The starting design was an antibody Fv directed at a DUF3850 domain-containing protein from Flavobacteriales. Its heavy chain lay against the target's strands and C-terminal tail, while its light chain met the N-terminus and a nearby loop. Every structure and binding effect described here was computed, and none was measured.

Target sequence: MRVHELKVKQPFYDDLYFQKKSFEVRLNDRNYKKGDILHLKEFPKENFEKQTGLFREVIYILEGGEYGIKKDYVVLGLKKIEIK

Starting design: VH: EVQLVESGGGLVQPGGSLRLSCAASGYTISDYVMNWVRQAPGKGLEWVGMILAKVNLERYNQKFKDRFTISVDKSKNTLYLQMNSLRAEDTAVYYCARTDTGPSSNTFHYWGQGTLVTVSS VL: DIQMTQSPSSLSASVGDRVTITCRASKTIKKFLAWYQQKPGKAPKLLIYSASTLKSGVPSRFSGSGSGTDFTLTISSLQPEDFATYYCQQDNDDDHTFGQGTKVEIK

Predicted complex (target, then binder):
């Protein structure tokens, strides 16, 4: 299981926060796998390094090369995780 | 600056139990994947398991799953390894190690100095 | 279950030599391989991740290459402080399997 810290700009950060958006489209430079954790942080943001951010579990992966998605990209389906 | 300090190693009889500690400083331990890695004398490295305490997620090398338990005390910023039913082959130096959440998110960027566990009659 | 095999198990070399160590995975791990250096009595130290990316502060004489199943660590000009044991580690799955190590000794 990997944890991937990712910068997310507005309005996508709020859309993820309110669960209007439950996916990410990313260059696959991180070896994303089902069960990996995304640590999503709003960027730009004052005190970026200290923000709590959002945690999401990767539950689905669509690899690029189909549906108009570039071969080097992935679509990650996400599930909310409770912070303890 | 990130520092990791293991403790709790020592001599234990076969079948015994021991709890190792890893005190972390310079960061909040629950925000990062924390790992245990061991090295038997004169041998290579063996991953034991990991925890991401922020979301209560644990993974173990299948070899240890029934006997070893990893936990975190957030208030003490400390990682633990509970080892039960110890055997002679568990004799090793035990390291705690931290991954990073950046582009290198699954490699061990920080290591403690290790604590020696000796299992012998 | 991914097995990692290093070659050679040990080698002898002189200061200034070019040293090459290989690591083979039992199945593809893409570029997700790390290299560590360990000196006697010390914890391992990360040198390279993602097959070829140097960790900050690691001397440029260290380089990594490869993808898929075959990977190489190269030291372009061996220094006295480079005599150590080197481990590869796959990070393509959750098992974090290490190679058995390569000891680099003074000739």
């Amino acid at each position: 299981m990997r944890v991937h810290e990712l910068k997310v700009k507005q309005p996508f950060y709020d859309d993820l926060y309110f669960q209007k958006k439950s996916f990410e489209v990313r260059l696959n430079d991180r070896n994303y796998k089902k069960g990996d954790i995304l640590h999503l942080k709003e960027f730009p943001k004052e005190n970026f390094e200290k923000q709590t951010g959002l945690f999401r579990e990767v539950i689905y992966i669509l690899e690029g090369g189909e549906y108009g998605i570039k071969k080097d990209y992935v679509v990650l389906g996400l599930k909310k995780i409770e912070i303890k | 600056e990130v520092q990791l300090v293991e403790s709790g190693g020592g001599l234990v009889q076969p079948g015994g139990s021991l709890r190792l500690s890893c005190a972390a400083s310079g960061y909040t331990i629950s925000d990062y994947v924390m790992n245990w890695v061991r090295q038997a004398p004169g041998k290579g490295l063996e991953w034991v398991g990991m925890i991401l305490a922020k979301v209560n997620l644990e993974r173990y090398n299948q070899k240890f799953k029934d006997r070893f338990t990893i936990s975190v005390d957030k208030s003490k910023n400390t990682l633990y390894l509970q080892m039960n039913s110890l055997r002679a082959e568990d004799t090793a130096v035990y390291y705690c190690a931290r991954t990073d959440t950046g582009p290198s998110s699954n490699t061990f960027h920080y290591w403690g100095q290790g604590t020696l566990v000796t299992v012998s009659s | 279950d991914i097995q990692m095999t290093q070659s050679p198990s040990s080698l002898s070399a002189s200061v200034g030599d070019r040293v090459t160590i290989t690591c083979r995975a039992s199945k593809t791990i893409k570029k997700f391989l790390a290299w560590y250096q360990q000196k006697p009595g010390k914890a391992p130290k990360l040198l390279i991740y993602s097959a070829s990316t140097l960790k900050s502060g690691v001397p440029s004489r260290f380089s990594g290459s490869g993808s898929g199943t075959d990977f190489t660590l190269t030291i372009s000009s061996l220094q006295p402080e480079d005599f150590a044991t080197y481990y590869c580690q796959q990070d393509n799955d959750d098992d974090h399997t290490f190679g058995q190590g390569t000891k680099v000794e003074i000739k």

Residues are numbered sequentially along each chain, not by an antibody numbering scheme. In the heavy chain, Val33 and Leu52 packed on target Val3, Leu52 and Leu57 on Ile37, and Met50, Leu57 and Arg59 on Met1. The tip of CDR-H2, heavy-chain Lys54 and Val55, covered target Phe55, Ile81 and Ile83, while CDR-H3 reached Arg2 and Val3. Light-chain Phe32 rested on target Arg30 and Asn31, and CDR-L3 made polar contacts with Met1, Arg2, Asn31 and Lys33. Each variant was compared with the parent sequence, meaning the best design up to that point.

The first variant combined heavy-chain p.Lys54Trp and p.Val55Met with light-chain p.Lys30Asp, and it ranked worse. Heavy-chain Lys54 had packed on target Phe55 and Ile83 and made a backbone hydrogen bond with Lys84, Val55 had packed on Phe55 and Ile81, and light-chain Lys30 had only grazed Asn31. The variant could not be placed reliably on the target. Larger side chains may have crowded the CDR-H2 tip, but no single mutation could be blamed.

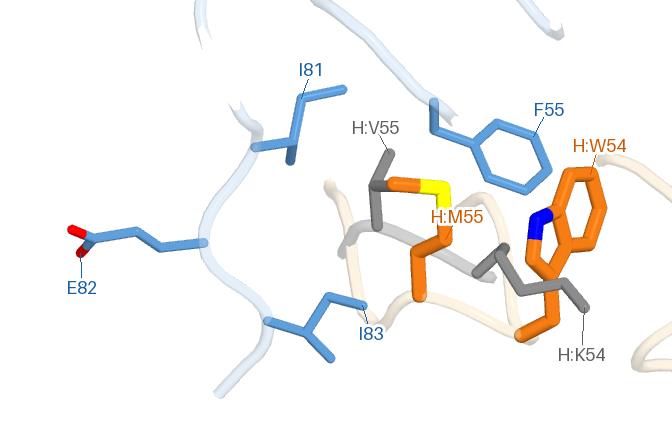
Heavy-chain p.Val55Met and p.Lys54Trp beside target Phe55, Ile81, Glu82 and Ile83, with old side chains in gray, new ones in orange and target residues in blue. Throughout, dashed lines are the polar contacts of just the one model drawn; some don't hold up in repeat predictions, and the text doesn't count them.

Heavy-chain p.Asn106Thr, in CDR-H3, was predicted to destabilize the complex. Asn106 had packed on target Arg2, and with threonine there the model found no dependable binding arrangement. Threonine is also small and polar, but it branches next to the backbone and lacks the amide, so the loop may have depended on asparagine's particular shape.

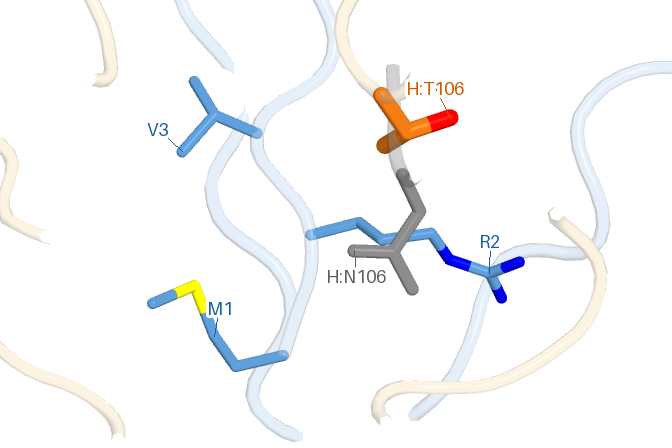
Heavy-chain p.Asn106Thr near target Met1, Arg2 and Val3.

Next door, heavy-chain p.Ser105Ala raised computed binding. Ser105 had hydrogen-bonded to the backbone of target Val3, whereas Ala105 made no lasting contact with the target. Elsewhere in the loop, heavy-chain Thr101 gained a backbone hydrogen bond to target Arg30. Removing the hydroxyl perhaps let CDR-H3 settle differently, and a hydrogen bond at an interface is not always worth much, since the same groups can bond to water when apart. Ala105 entered the parent sequence.

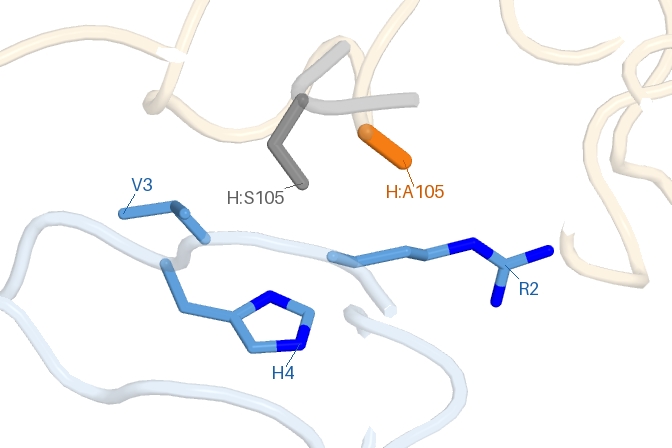
Heavy-chain p.Ser105Ala near target Arg2, Val3 and His4.

With heavy-chain p.Asp31Ile, in CDR-H1, the design ranked far better. Asp31 had only brushed target His39 and Phe55, while Ile31 packed on His39 and Thr52. A carboxylate is costly to strip of water, and isoleucine probably suited this partly nonpolar surface because it could be buried without that cost. Other contacts shifted too. Heavy-chain Leu52 moved from target Met1 and Ile37 onto Phe55, heavy-chain Lys54 left Ile83, and light-chain Asp91 regained the salt bridge with Arg2 seen at the start. Ile31 was carried forward.

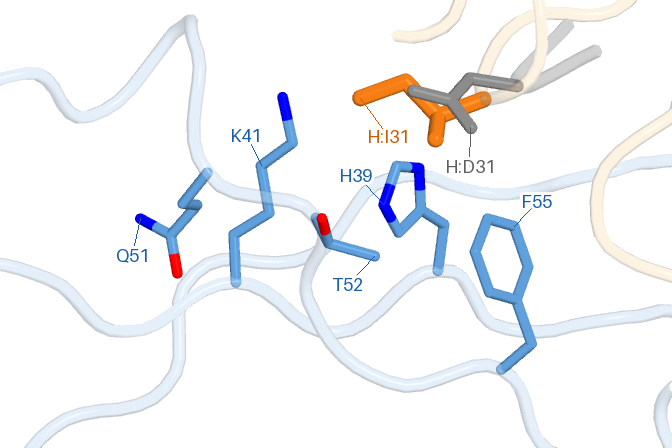
Heavy-chain p.Asp31Ile with target His39, Lys41, Gln51, Thr52 and Phe55.

Heavy-chain p.Ile31Lys, p.Leu52Val and p.Leu57Phe were then made together, and computed binding went down sharply. In the parent sequence, Ile31 had packed on target His39 and Thr52, Leu52 on Val3 and Phe55, and Leu57 on Met1. The variant had no trustworthy placement. It returned a charge to position 31, shortened one leucine and swapped another for a ring, and any of these could have spoiled the nonpolar fit.

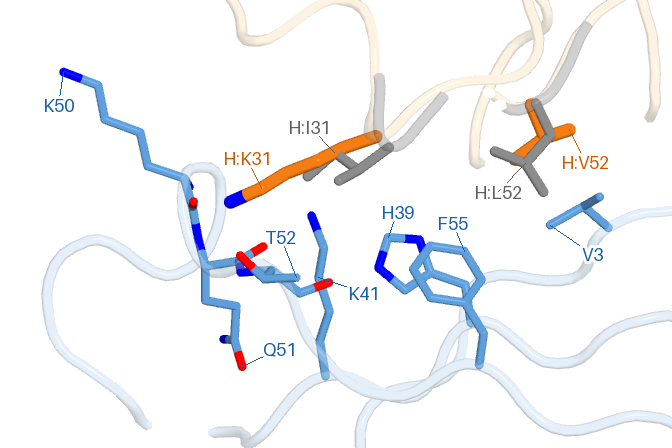
Heavy-chain p.Ile31Lys and p.Leu52Val, laid onto the earlier design's pose, with target Val3, His39, Lys41, Lys50, Gln51, Thr52 and Phe55.

The single heavy-chain mutation p.Val33Phe ranked worse. Val33 had packed on target Val3, and Phe33 kept that contact while also reaching Met1. The contacts alone did not explain the loss. One possibility is that the space over Val3 fitted a compact side chain and took an aromatic ring only with strain.

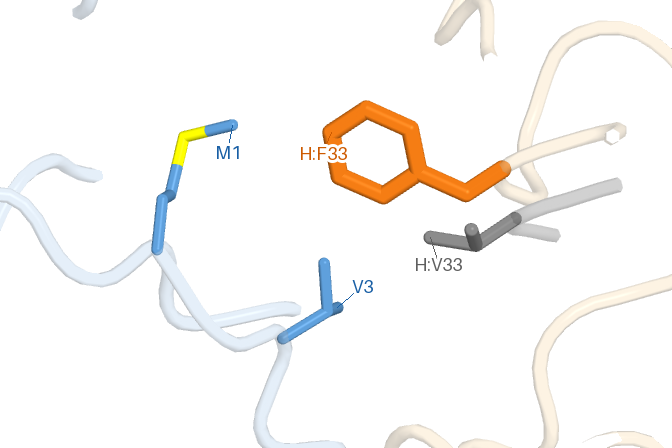
Heavy-chain p.Val33Phe beside target Met1 and Val3.

A variant carrying heavy-chain p.Lys54Leu and p.Asn106Tyr with light-chain p.Asp94Phe was predicted to destabilize the complex greatly. Heavy-chain Lys54 had packed on target Thr52 and Phe55, whereas Leu54 packed on Phe55 and Ile83 and made a backbone hydrogen bond with Lys84. Heavy-chain Tyr106 kept the contact with target Arg2 and added packing and a hydrogen bond to His4, and heavy-chain Lys74 bonded to the Lys84 backbone. Against these gains, light-chain Phe94 still packed on target Met1 but lacked the aspartate's hydrogen bond to its backbone, and light-chain Asn92 lost its backbone bond to Lys33. The light-chain losses may have mattered, but the contacts did not account for so large a fall.

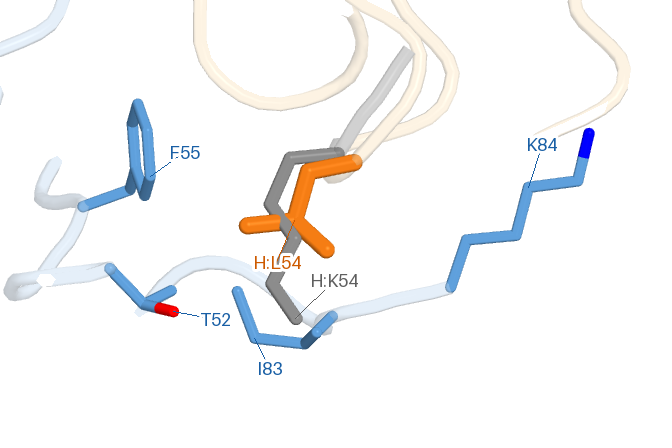
Heavy-chain p.Lys54Leu with target Thr52, Phe55, Ile83 and Lys84.

Heavy-chain p.Tyr32Lys left computed binding about where it was. Tyr32 had hydrogen-bonded to target Lys41. Lys32 instead formed a salt bridge with target Glu5, but it also brought its positive charge close to Lys41. Attraction and repulsion plausibly cancelled on this patch of mixed charge, and the parent sequence kept its tyrosine.

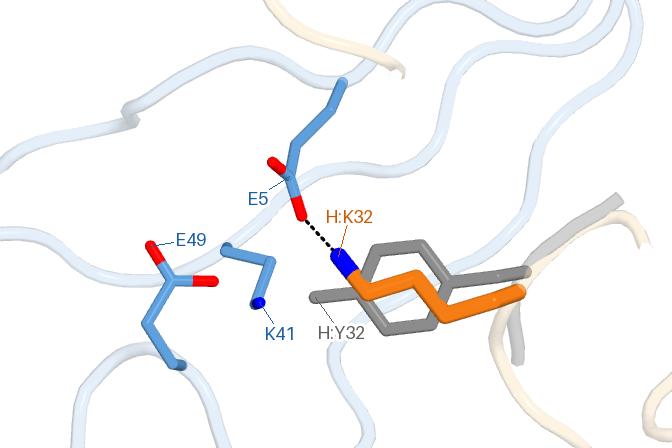
Heavy-chain p.Tyr32Lys among target Glu5, Lys41 and Glu49.

The variant with heavy-chain p.Val55Ile ranked about level with the parent sequence. Like valine, isoleucine packed on target Phe55 and Ile81, and its extra carbon reached Ile37. Heavy-chain Tyr32 also gained a hydrogen bond to the backbone of target Glu49. This hydrophobic patch seemed to accept either branched side chain, and the mutation was not adopted from this variant.

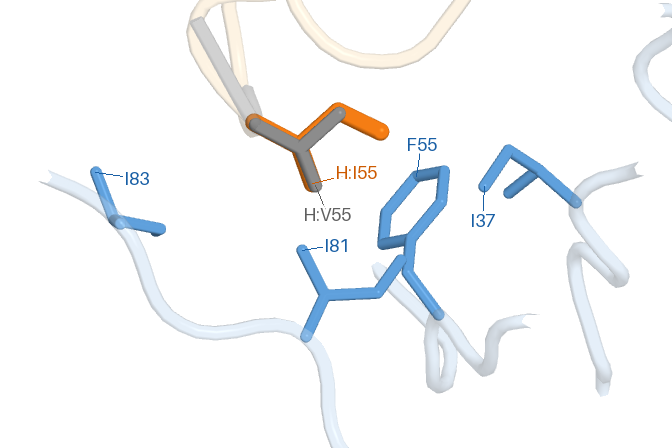
Heavy-chain p.Val55Ile with target Ile37, Phe55, Ile81 and Ile83.

In CDR-H3, heavy-chain p.Pro103Gly was predicted to stabilize the complex. Pro103 had made no persistent contact, but Gly103 formed a backbone hydrogen bond to target Arg30, as did its neighbor Gly102. Heavy-chain Thr101 now packed on target Val3 and Tyr32 bonded to the Glu49 backbone, although Asn106 stopped packing on Arg2. Proline restricts the main chain and glycine frees it, so the loop could probably now turn its backbone toward Arg30. Gly103 joined the parent sequence.

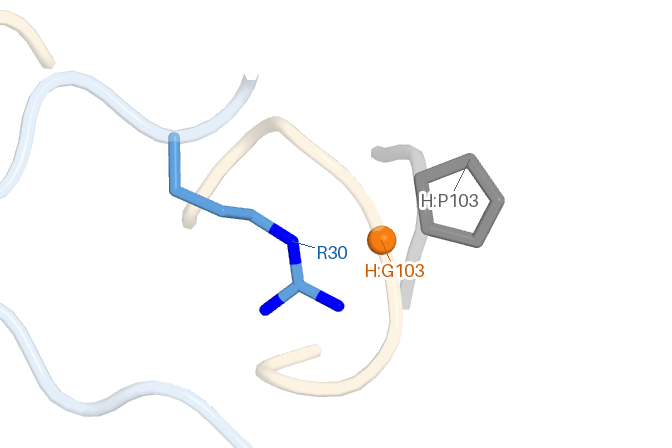
Heavy-chain p.Pro103Gly beside target Arg30.

Light-chain p.Asn92Asp, in CDR-L3, made no clear difference to computed binding. Asn92 had hydrogen-bonded to target Asn31 and, through a backbone bond, to Lys33. Asp92 replaced these with a salt bridge to Lys33. Meanwhile light-chain Lys30 stopped packing on target Asn31, and heavy-chain Asn106 returned to Arg2. The exchange appeared to be an even one, and Asn92 stayed.

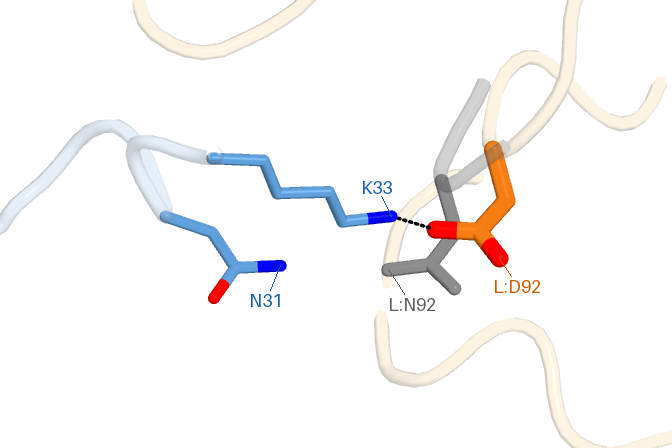
Light-chain p.Asn92Asp with target Asn31 and Lys33.

Computed binding went down with heavy-chain p.Asn106Gly. In this parent sequence Asn106 hydrogen-bonded to the backbone of target Val3, whereas Gly106 scarcely reached Arg2. The effect spread along CDR-H3, where Gly103 lost its backbone bond to target Arg30, Ser104 lost its own to Arg2, and Thr101 shifted from Val3 to Glu5. Asparagine probably helped hold the whole loop in place, which would also fit the losses in the threonine and tyrosine variants.

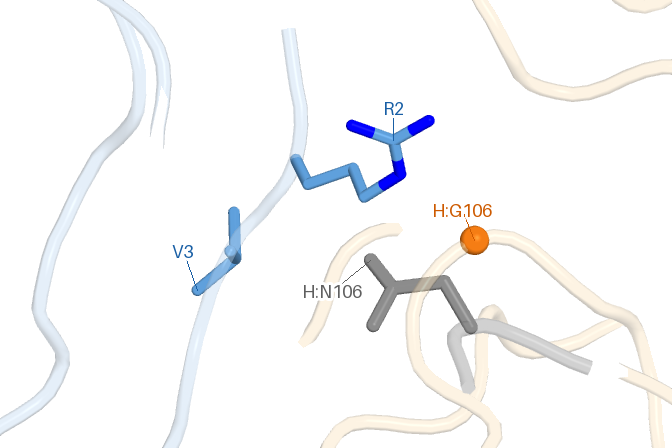
Heavy-chain p.Asn106Gly near target Arg2 and Val3.

Heavy-chain p.Val33Tyr and p.Gly103Trp, combined with light-chain p.Asn92Ala, ranked far worse. Heavy-chain Val33 had packed on target Val3, Gly103 had made its backbone bond to Arg30, and light-chain Asn92 had bonded to Asn31 and Lys33. No convincing complex was modelled for the variant. A ring at heavy-chain position 33 had already fared poorly alone, and tryptophan may have been too bulky for the CDR-H3 turn, but the three effects could not be separated.

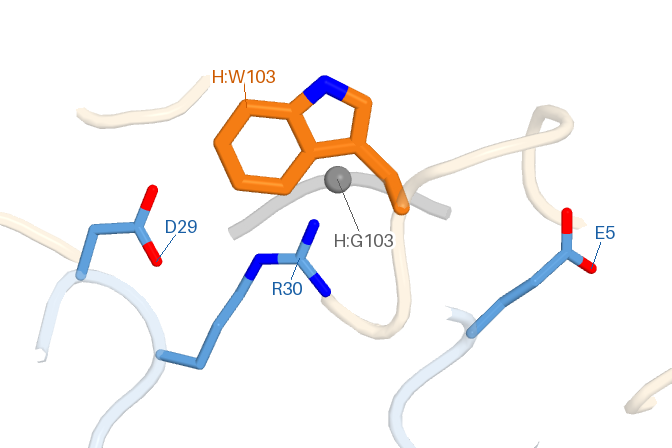
Heavy-chain p.Gly103Trp with target Glu5, Asp29 and Arg30.

Light-chain p.Asp94Phe, made on its own, was predicted to destabilize the complex. Asp94 had packed on target Met1 and hydrogen-bonded to its backbone. Phe94 still packed there and formed a backbone-to-backbone bond, and light-chain Asp93 gained a bond to the Met1 backbone, so lost contacts were no obvious explanation. Aspartate may simply have better suited the target's N-terminus, which can carry a positive charge. The mutation could thus have contributed to the fall of the earlier triple variant that contained it.

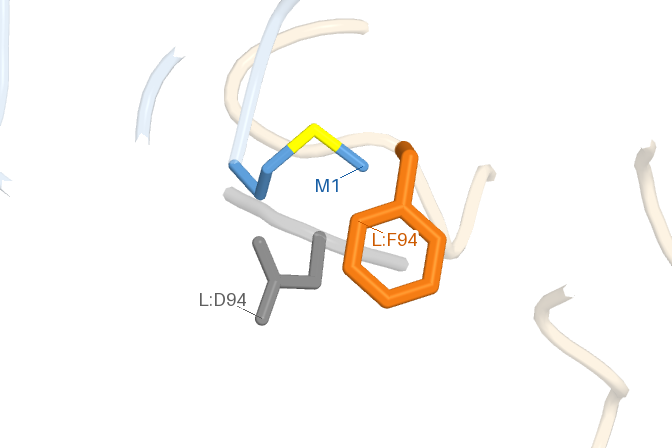
Light-chain p.Asp94Phe beside target Met1.

Heavy-chain p.Lys54Ala, p.Val55Ile and p.Ser104Pro together ranked better. Ala54 kept the packing on target Phe55 and added a backbone hydrogen bond with Lys84. Ile55 again extended the contact with Phe55 and Ile81 to Ile37, and Pro104 retained serine's backbone bond to Arg2. Heavy-chain Tyr32 gained a hydrogen bond to target Glu49, and Lys74 one to the Lys84 backbone. Alanine may have let the target's tail lie more comfortably against CDR-H2, and proline may have stiffened CDR-H3 in a useful shape. Ile55 had been neutral alone in an earlier parent sequence, and the gain could not be assigned to any one mutation. All three were kept.

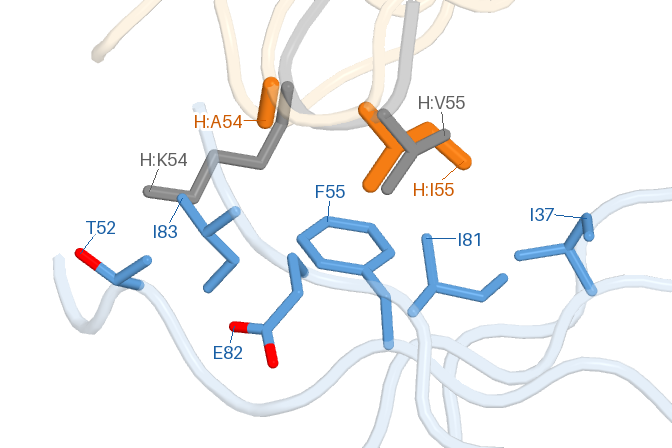
Heavy-chain p.Val55Ile and p.Lys54Ala with target Ile37, Thr52, Phe55, Ile81, Glu82 and Ile83.

That variant was the best design overall. It ranked far better than the start, and its interface was predicted with confidence. It carried heavy-chain p.Asp31Ile, p.Lys54Ala, p.Val55Ile, p.Pro103Gly, p.Ser104Pro and p.Ser105Ala, with the light chain unchanged.

Final design: VH: EVQLVESGGGLVQPGGSLRLSCAASGYTISIYVMNWVRQAPGKGLEWVGMILAAINLERYNQKFKDRFTISVDKSKNTLYLQMNSLRAEDTAVYYCARTDTGGPANTFHYWGQGTLVTVSS VL: DIQMTQSPSSLSASVGDRVTITCRASKTIKKFLAWYQQKPGKAPKLLIYSASTLKSGVPSRFSGSGSGTDFTLTISSLQPEDFATYYCQQDNDDDHTFGQGTKVEIK

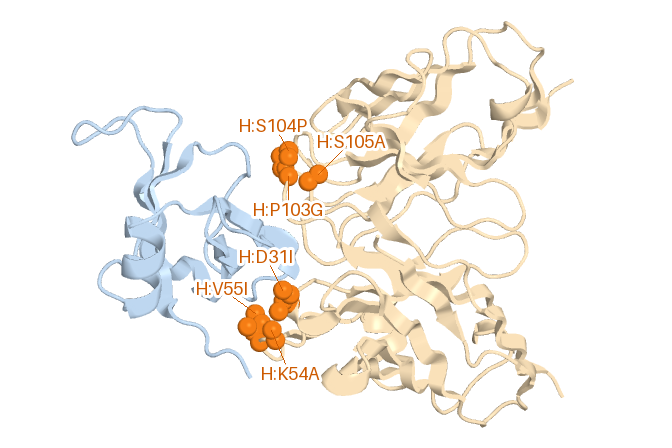
The whole final complex, with the target in pale blue, the binder in pale orange and the side chains that differ from the start as orange spheres.

On the target's strands, the predictions favored aliphatic side chains of modest size. The largest gain came from heavy-chain Ile31 against target His39 and Thr52. Heavy-chain Val33 and Leu52 covered target Val3, and valine or isoleucine at heavy-chain position 55 suited Phe55 and Ile81. Alanine at position 54 was compatible with a backbone bond to target Lys84, though it was never tested alone.

Around target Arg2, Val3 and Arg30, the predictions favored a CDR-H3 able to make backbone hydrogen bonds, with glycine at 103, alanine at 105 and asparagine retained at 106, while proline at 104 was at least tolerated. At the polar edges they favored keeping light-chain Asp94 at target Met1, and new salt bridges from heavy-chain position 32 or light-chain position 92 brought no gain. They argued against replacing heavy-chain Asn106 and against aromatic rings at heavy-chain position 33 or light-chain position 94. Every variant that introduced an aromatic side chain ranked lower, even when it touched more of the target, although several of those carried other mutations too.